# Substitutions in a minibinder directed against Hfx-Cass5

The target is an integron cassette protein containing an Hfx-Cass5 domain, and the sequence used may represent a single domain of it. Its binding site spans helices, strands and loops, combining nonpolar surface with acidic and basic side chains.

Target sequence: MLDSFTLTRIGAIMNGYIAQKVPPELRVSVRLTYDISRDELILAEERPSACRYVWDKVNIARFCWSEEGWRVYAPSSEDKSWICVDVIQPSMDFEAQLEQVERDSLGIFWPE

Starting design, a helical minibinder of 78 residues: ETRAEKNTRLRRLARWAAYFYIEQSEGEVEADEFRRFLRATVKHNGFDPAETAEFVEKLVEKEMAFIRRMLAENRAEQ

Modelled complex:
């Protein structure tokens, strides 16, 4: 369970990350978003749908908090479930886990 | 940064640029203008135009083929 101070810090990290990734000229047509709760954060990519008032959402990564630290999950390409990324060991360092997702050495987080 | 990691960043950027271009063109995509836009975008964002030229060509071919299929399907339904 994350306390409110930690949630605020994680939000600041995510806001900084998101601000750097999509080039400003493209932001009318794609954005990165996140949803955070007391024990998880889900990073997603959004784009306008055929209904202009709705955004289609594609999940990128799920970060789950426990006593062992942050564990990282990738979206399944076959359905909407999550796959634990075993090669990324749990870590108390959220920024390190976010860097693993940004690097995406296995090509499993960001869509083709 | 490995080659695979660099390719991921390139594919992500190009996909975002394609979303933007196709949306701004309201689906009326001309291949030469699209290609020029993609090349400019990847260059502006730190990728070598010469190194990425083949990737850009394949992406343009893929998107134009998709658009042509959609147009053919619409005609068949009429």
């Amino acid at each position: 369970m994350l306390d409110s101070f930690t949630l605020t810090r994680i939000g600041a990290i995510m806001n900084g990350y998101i601000a750097q990734k999509v080039p400003p000229e493209l932001r009318v047509s794609v954005r990165l978003t996140y949803d955070i709760s007391r024990d998880e954060l889900i990073l997603a990519e959004e784009r306008p749908s055929a209904c202009r008032y709705v955004w289609d959402k594609v999940n990128i990564a799920r970060f789950c908090w426990s006593e062992e630290g942050w564990r990282v999950y990738a979206p399944s390409s076959e359905d909407k479930s999550w796959i634990c990324v075993d090669v990324i060991q749990p870590s108390m360092d959220f920024e390190a886990q976010l860097e693993q997702v940004e690097r995406d050495s296995l090509g499993i987080f960001w869509p083709e | 940064e490995t080659r695979a990691e660099k390719n991921t960043r390139l594919r992500r950027l190009a996909r975002w640029a394609a979303y933007f271009y196709i949306e701004q063109s309201e689906g009326e995509v001309e291949a030469d203008e699209f290609r020029r836009f993609l090349r400019a975008t990847v260059k502006h964002n730190g990728f070598d135009p010469a190194e990425t030229a083949e990737f850009v060509e394949k992406l343009v071919e893929k998107e134009m083929a998709f658009i042509r299929r959609m147009l053919a399907e619409n005609r068949a339904e009429q």

All structures and binding outcomes described here are computed predictions, not experimental measurements. Each mutant is compared with the parent sequence, meaning the best design up to that point.

## 1. Glu5Arg

Binder Glu5, in helix 1, rests against target Arg103 and Ser105 and hydrogen-bonds to the serine. Glu5Arg is predicted to destabilize the complex severely and is not retained. Arg5 forms a salt bridge with target Glu99 but lies near target Arg103, and binder Trp16 loses its packing against target Glu45. Repulsion between the arginines and loss of the serine bond probably outweigh the new ion pair.

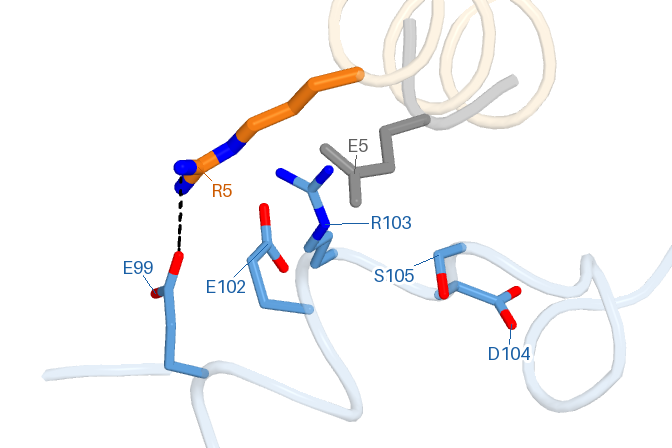
Glu5Arg is shown with the old side chain in gray, the new one in orange, and target Glu99, Arg103, Ser105 and their neighbors in blue. In every panel, a dashed line is a polar contact in that particular model; only those that persist from model to model count as bonds in the text.

## 2. Glu5Gln and Tyr19Trp

Glu5Gln removes the charge beside target Arg103, while Tyr19Trp enlarges a helix 1 ring that lies against target Arg47 and hydrogen-bonds to it. In the prediction, the pair appears to compromise binding greatly, so the parent sequence stands. The mutant cannot be placed reliably on the target, and either substitution could be responsible.

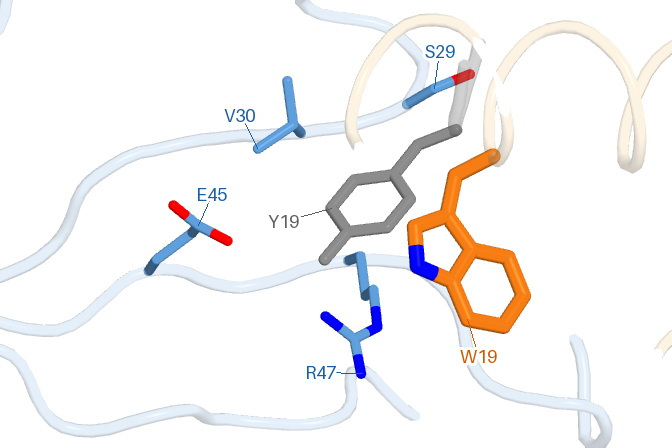
Tyr19Trp is overlaid on the parent pose near target Ser29, Val30, Glu45 and Arg47.

## 3. Tyr19Phe and Phe37Tyr

This mutant removes the hydroxyl through which binder Tyr19 bonds to target Arg47 and adds one to binder Phe37, which meets target Leu26 from helix 2. Relative to the parent sequence, predicted binding is far worse, and neither substitution is kept. No dependable binding geometry emerges. Losing one hydroxyl or placing another beside a leucine could each be costly.

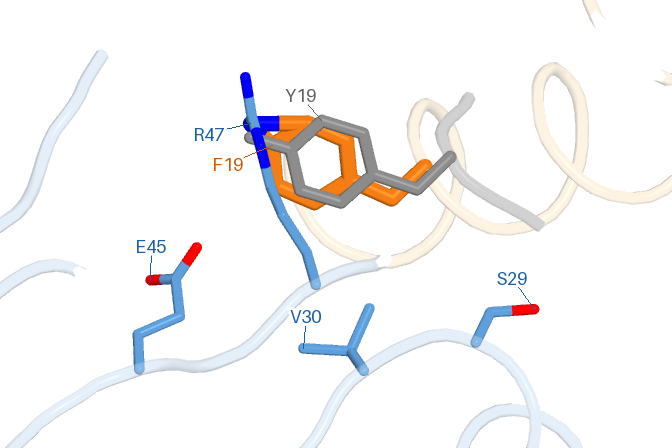
Tyr19Phe is shown with target Ser29, Val30, Glu45 and Arg47.

## 4. Gln24Met

Binder Gln24, in helix 1, only grazes target Val28. When Gln24Met is modeled, the complex is essentially unaffected, and the parent sequence is retained. Met24 makes no persistent target contact, and binder Phe20 loses its contact with target Ser29. The position seems too peripheral to reward a nonpolar side chain.

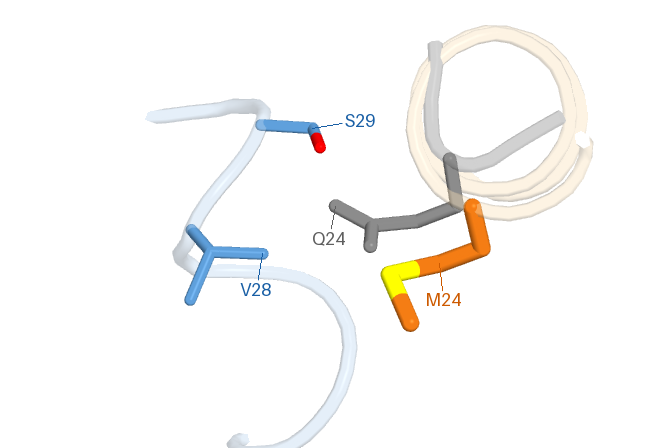
Gln24Met is shown with target Val28 and Ser29.

## 5. Tyr19Phe

Here the only change is removal of the binder Tyr19 hydroxyl, the hydrogen-bond partner of target Arg47. The binding prediction is a large loss, and the substitution is discarded. The binder's placement becomes uncertain, suggesting that an aromatic ring without the polar tip is insufficient here. This substitution alone could account for the result of mutant 3.

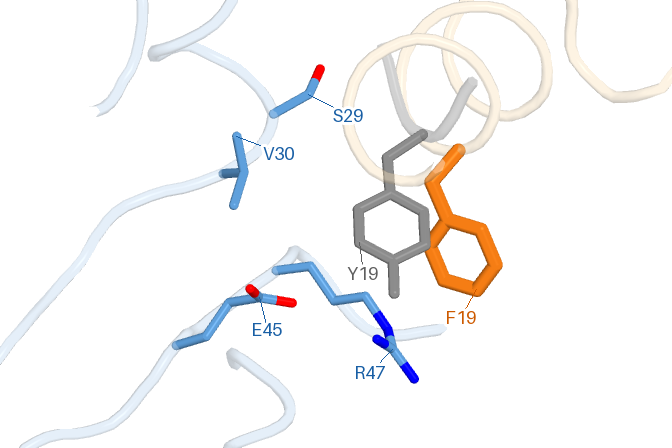
Tyr19Phe is overlaid on the parent pose near target Ser29, Val30, Glu45 and Arg47.

## 6. Trp16Met and Tyr19Glu

Binder Trp16, in helix 1, nestles among target Lys21, Val22, Pro23, Val30, Glu45 and Trp110 and hydrogen-bonds to that glutamate, while binder Tyr19 engages target Arg47. Together, Trp16Met and Tyr19Glu are predicted to destabilize the complex greatly and are dropped. No reliable arrangement is obtained. Removing both rings probably sacrifices much of the packing, although their contributions cannot be separated.

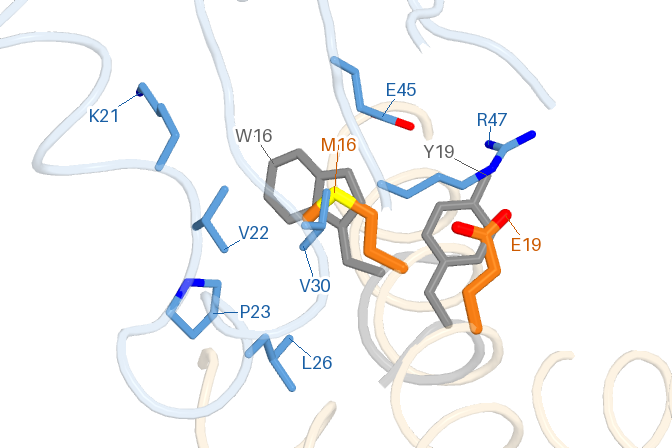
Trp16Met and Tyr19Glu are overlaid on the parent pose near target Lys21, Val22, Pro23, Val30, Glu45 and Arg47.

## 7. Thr8Arg and Tyr19Phe

Thr8Arg lengthens a helix 1 residue that contacts target Asp104, and Tyr19Phe again removes the hydroxyl facing target Arg47. The combination appears to compromise predicted binding severely and is not carried forward. Its contacts cannot be assigned with confidence. Because Tyr19Phe suffices for such a loss, the mutant says little about Arg8.

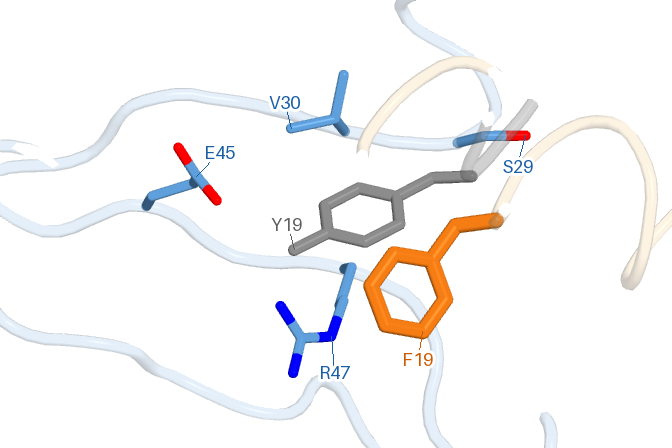
Tyr19Phe from this double mutant is overlaid on the parent pose near target Val30, Glu45 and Arg47.

## 8. Asn45Phe

Binder Asn45, in helix 2, lies against target Pro23. Asn45Phe is predicted to be about equivalent to the parent sequence, which stays in place. Phe45 finds no lasting partner, binder Leu13 and Trp16 lose contact with target Pro23, and binder Tyr19 loses its hydrogen bond to target Arg47. In exchange, binder Glu63 forms a salt bridge with that arginine, binder Phe66 packs against it, and binder Met70 reaches target Ala50. These shifts plausibly cancel out.

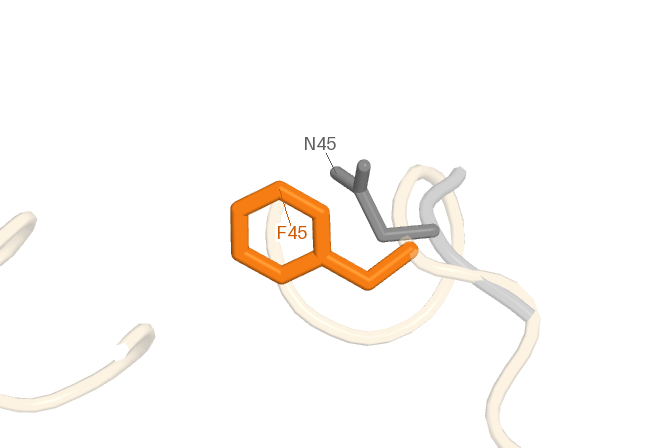
Asn45Phe is shown with the parent binder overlaid on the mutant pose and no target residue near enough to draw.

## 9. Arg11Tyr and Glu23Val

In binder helix 1, Arg11 forms a salt bridge with target Glu112, and Glu23 contacts target Pro48. When Arg11Tyr and Glu23Val are modeled together, the complex is strongly destabilized, and both are set aside. The mutant has no well-defined position on the target. Loss of the ion pair is one possible cause, but valine, which suits helices poorly, may also contribute.

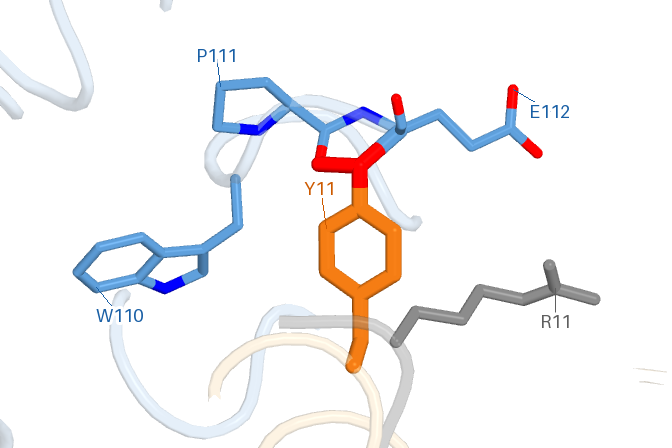
Arg11Tyr is shown with target Trp110, Pro111 and Glu112.

## 10. Asn74Arg

Binder Asn74, in helix 3, has no consistent contact with the target. The binding prediction for Asn74Arg is a gain, and this mutant becomes the parent sequence. Arg74 hydrogen-bonds to the backbone of target Ser49 and lies against target Ala50. Its longer reach probably anchors helix 3 to this loop, despite the like charge of target Arg52 nearby. Binder Tyr19 loses its hydrogen bond to target Arg47, so that bond alone may not explain the cost of Tyr19Phe.

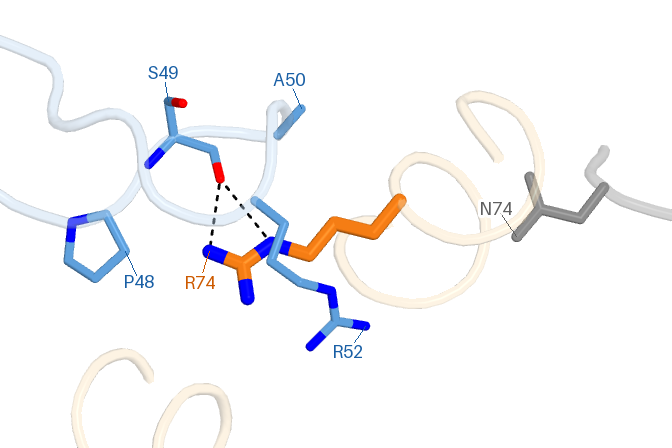
Asn74Arg is shown with target Pro48, Ser49, Ala50 and Arg52, with the parent binder overlaid on the mutant pose.

## 11. Arg11Leu

In the new parent sequence, binder Arg11 only brushes target Glu112. Arg11Leu is predicted to destabilize the complex markedly and is rejected. No trustworthy pose results, and the slight original contact does not explain so large an effect. Longer-range attraction to the acidic end of the target may matter.

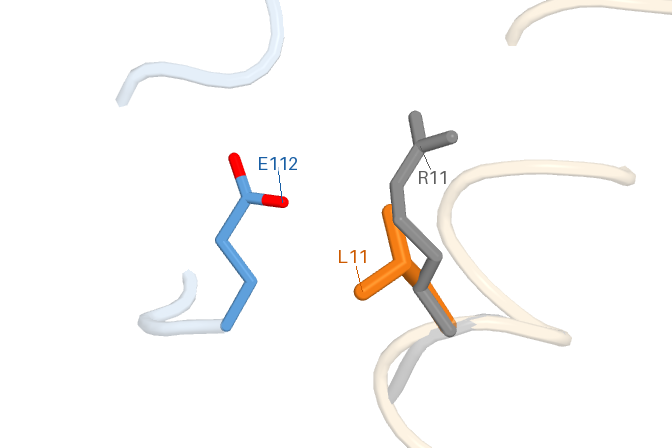
Arg11Leu is overlaid on the parent pose near target Glu112.

## 12. Thr8Arg and Glu23Asp

These helix 1 substitutions lengthen the residue touching target Asp104 and shorten the one touching target Pro48. The pair appears to boost predicted binding, and both enter the parent sequence.

Arg8 hydrogen-bonds to the backbone of target Asp104 and Ser105 and lies along target Ser105 and Gly107. Asp23 keeps the proline contact while touching and hydrogen-bonding to target Ser29. Binder Tyr19 regains its bond to target Arg47 but leaves target Val30, and binder Lys62 loses a salt bridge with target Glu112. Arginine suits exposed backbone carbonyls and aspartate readily accepts hydrogen bonds, so either or both may supply the gain.

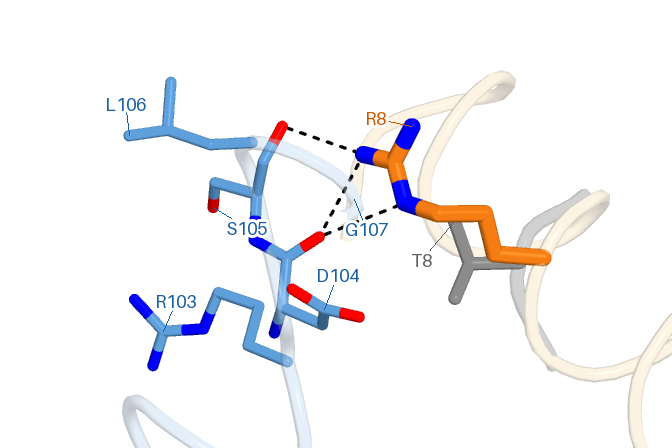
Thr8Arg is shown with target Arg103, Asp104, Ser105, Leu106 and Gly107.

## 13. Arg11Lys and Glu73Lys

Arg11Lys preserves the positive charge at the edge of target Glu112, while Glu73Lys reverses the charge of a helix 3 residue contacting target Ala50. Predicted binding is comparable to that of the parent sequence, and neither is adopted. Each lysine keeps its predecessor's contact. Position 11 seems to accept either basic residue, and packing against the alanine probably depends little on charge.

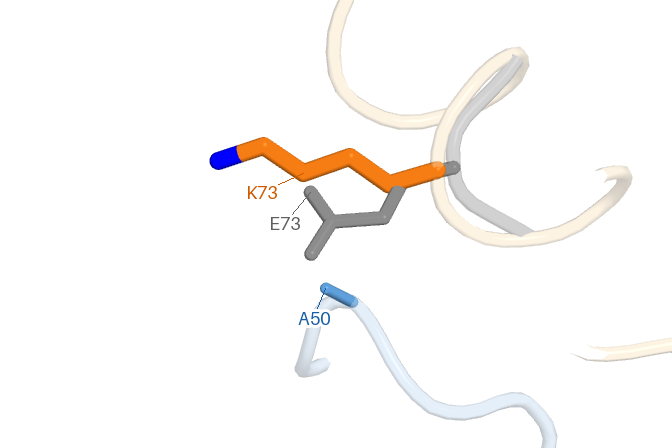
Glu73Lys is shown with target Ala50.

## 14. Arg12Met and Asp23Leu

Binder Arg12, in helix 1, forms a salt bridge with target Glu102 and leans on target Trp110, while binder Asp23 engages target Ser29 and Pro48. When Arg12Met and Asp23Leu are modeled, the complex is greatly destabilized, leaving the parent sequence unchanged. The new contacts are indeterminate. Neither nonpolar replacement can reproduce the original polar bonds, so either could underlie the loss.

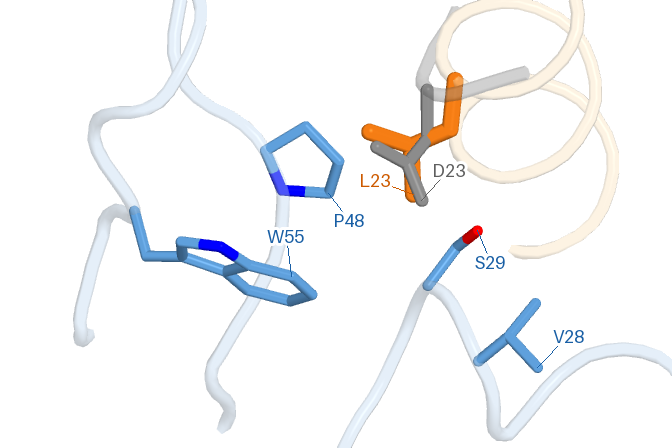
Asp23Leu is overlaid on the parent pose near target Val28, Ser29, Pro48 and Trp55.

## 15. Arg11Glu and Gln24Leu

Both binder residues make marginal contacts, Arg11 with target Glu112 and Gln24 with target Val28 and Ser29. The binding prediction for Arg11Glu with Gln24Leu is a large loss, and neither is kept. The binder cannot be positioned with confidence. Charge reversal near the target glutamate is the likelier cause, given the earlier single substitutions at these positions, but it is not isolated here.

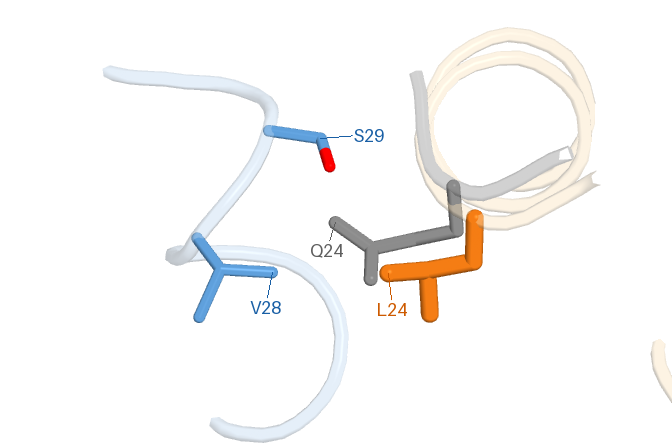
Gln24Leu is overlaid on the parent pose near target Val28 and Ser29.

## 16. His44Lys

Binder His44, in helix 2, lacks a stable target contact. His44Lys is predicted to leave the stability of the complex essentially unchanged, and the parent sequence stands. Lys44 just reaches target Glu25. The charges are complementary, but the contact is probably too tenuous to help.

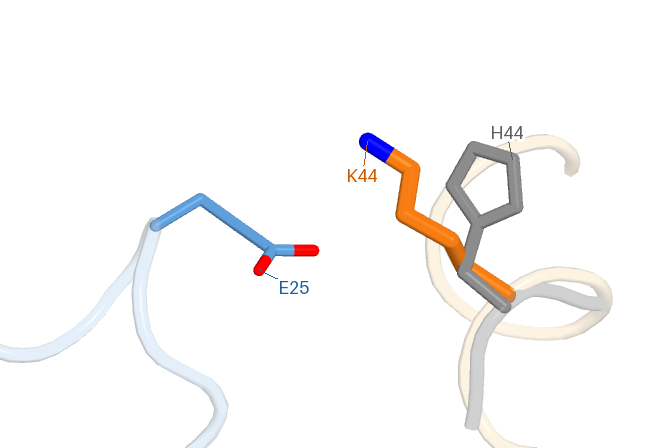
His44Lys is shown with target Glu25.

## 17. Thr41Leu and His44Lys

His44Lys is now combined with Thr41Leu, one turn away in helix 2, where the threonine skims target Glu25 and Leu26. In the model, the pair appears to strengthen binding, and both substitutions are carried forward. Leu41 packs against target Pro23 and Glu25, and Lys44 forms a salt bridge with that glutamate. Since His44Lys alone is neutral, Leu41 seems necessary for the gain, through its own packing or by helping the ion pair form.

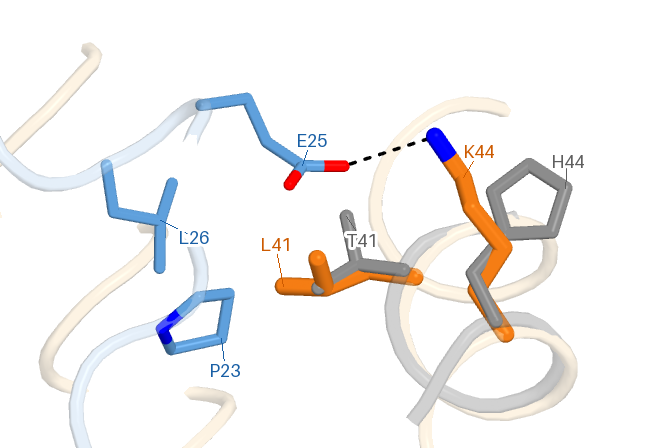
Thr41Leu and His44Lys are shown with target Pro23, Glu25 and Leu26.

## 18. Tyr19Glu and Met70Ala

Binder Tyr19 hydrogen-bonds to target Arg47 and rests on it and Pro48, while binder Met70, in helix 3, covers target Ser49 and Ala50. Against the parent sequence, Tyr19Glu with Met70Ala is predicted to bind far worse, and both are discarded. No credible pose is found. The loss matches every other mutant lacking Tyr19, although shortening the methionine may add to it.

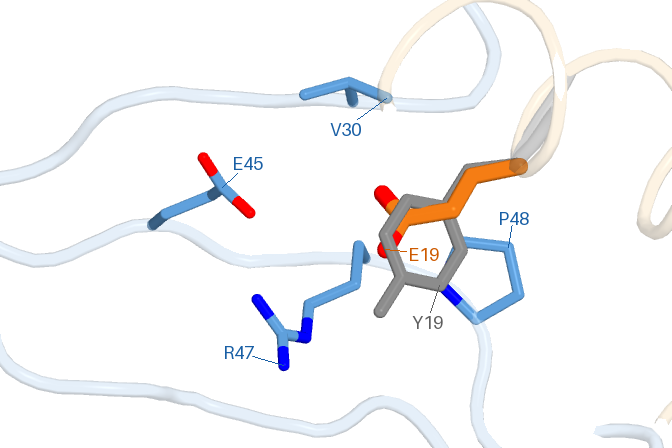
Tyr19Glu is overlaid on the parent pose near target Val30, Glu45, Arg47 and Pro48.

## Final design and target preferences

The best design overall is mutant 17, which carries Thr8Arg, Glu23Asp, Thr41Leu, His44Lys and Asn74Arg and is predicted to bind far better than the starting design.

Final sequence: ETRAEKNRRLRRLARWAAYFYIDQSEGEVEADEFRRFLRALVKKNGFDPAETAEFVEKLVEKEMAFIRRMLAERRAEQ

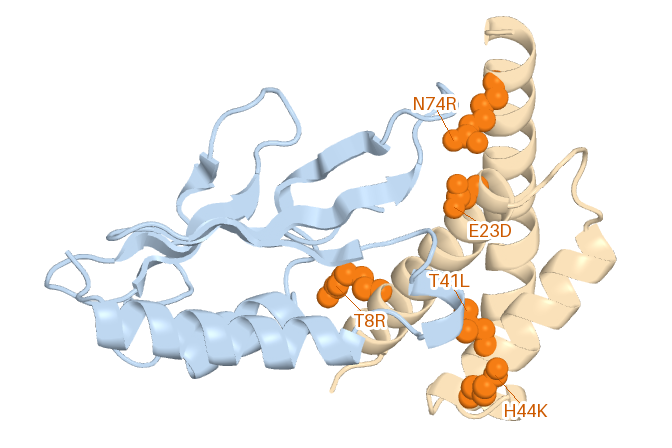
The final complex is shown with the target in pale blue, the binder in pale orange and side chains that differ from the start as orange spheres.

The predictions favor an aromatic center on binder helix 1. Trp16 fills the surface around target Pro23, Val30 and Glu45, Tyr19 meets target Arg47, and Phe20 joins Phe37 of helix 2 against target Leu26. The evidence is strongest for tyrosine at position 19, as the other rings are never varied alone.

Around this center, the predictions favor matched polar groups on the binder: Glu5 for target Arg103 and Ser105, Arg12 for target Glu102, Asp23 for target Ser29, and a basic residue at position 11. Arginines at binder positions 8 and 74 reach the backbone of target loops, while binder Leu41 and Lys44 bring packing and positive charge to target Glu25. Support for positions 8, 12, 23, 41 and 44 comes from paired substitutions.

Bulkier nonpolar residues at binder positions 24 and 45 bring no predicted benefit. The models favor avoiding a positive charge at position 5, loss of the positive charge at 11, nonpolar replacements at 12 and 23 together, and replacement of Tyr19, even by phenylalanine.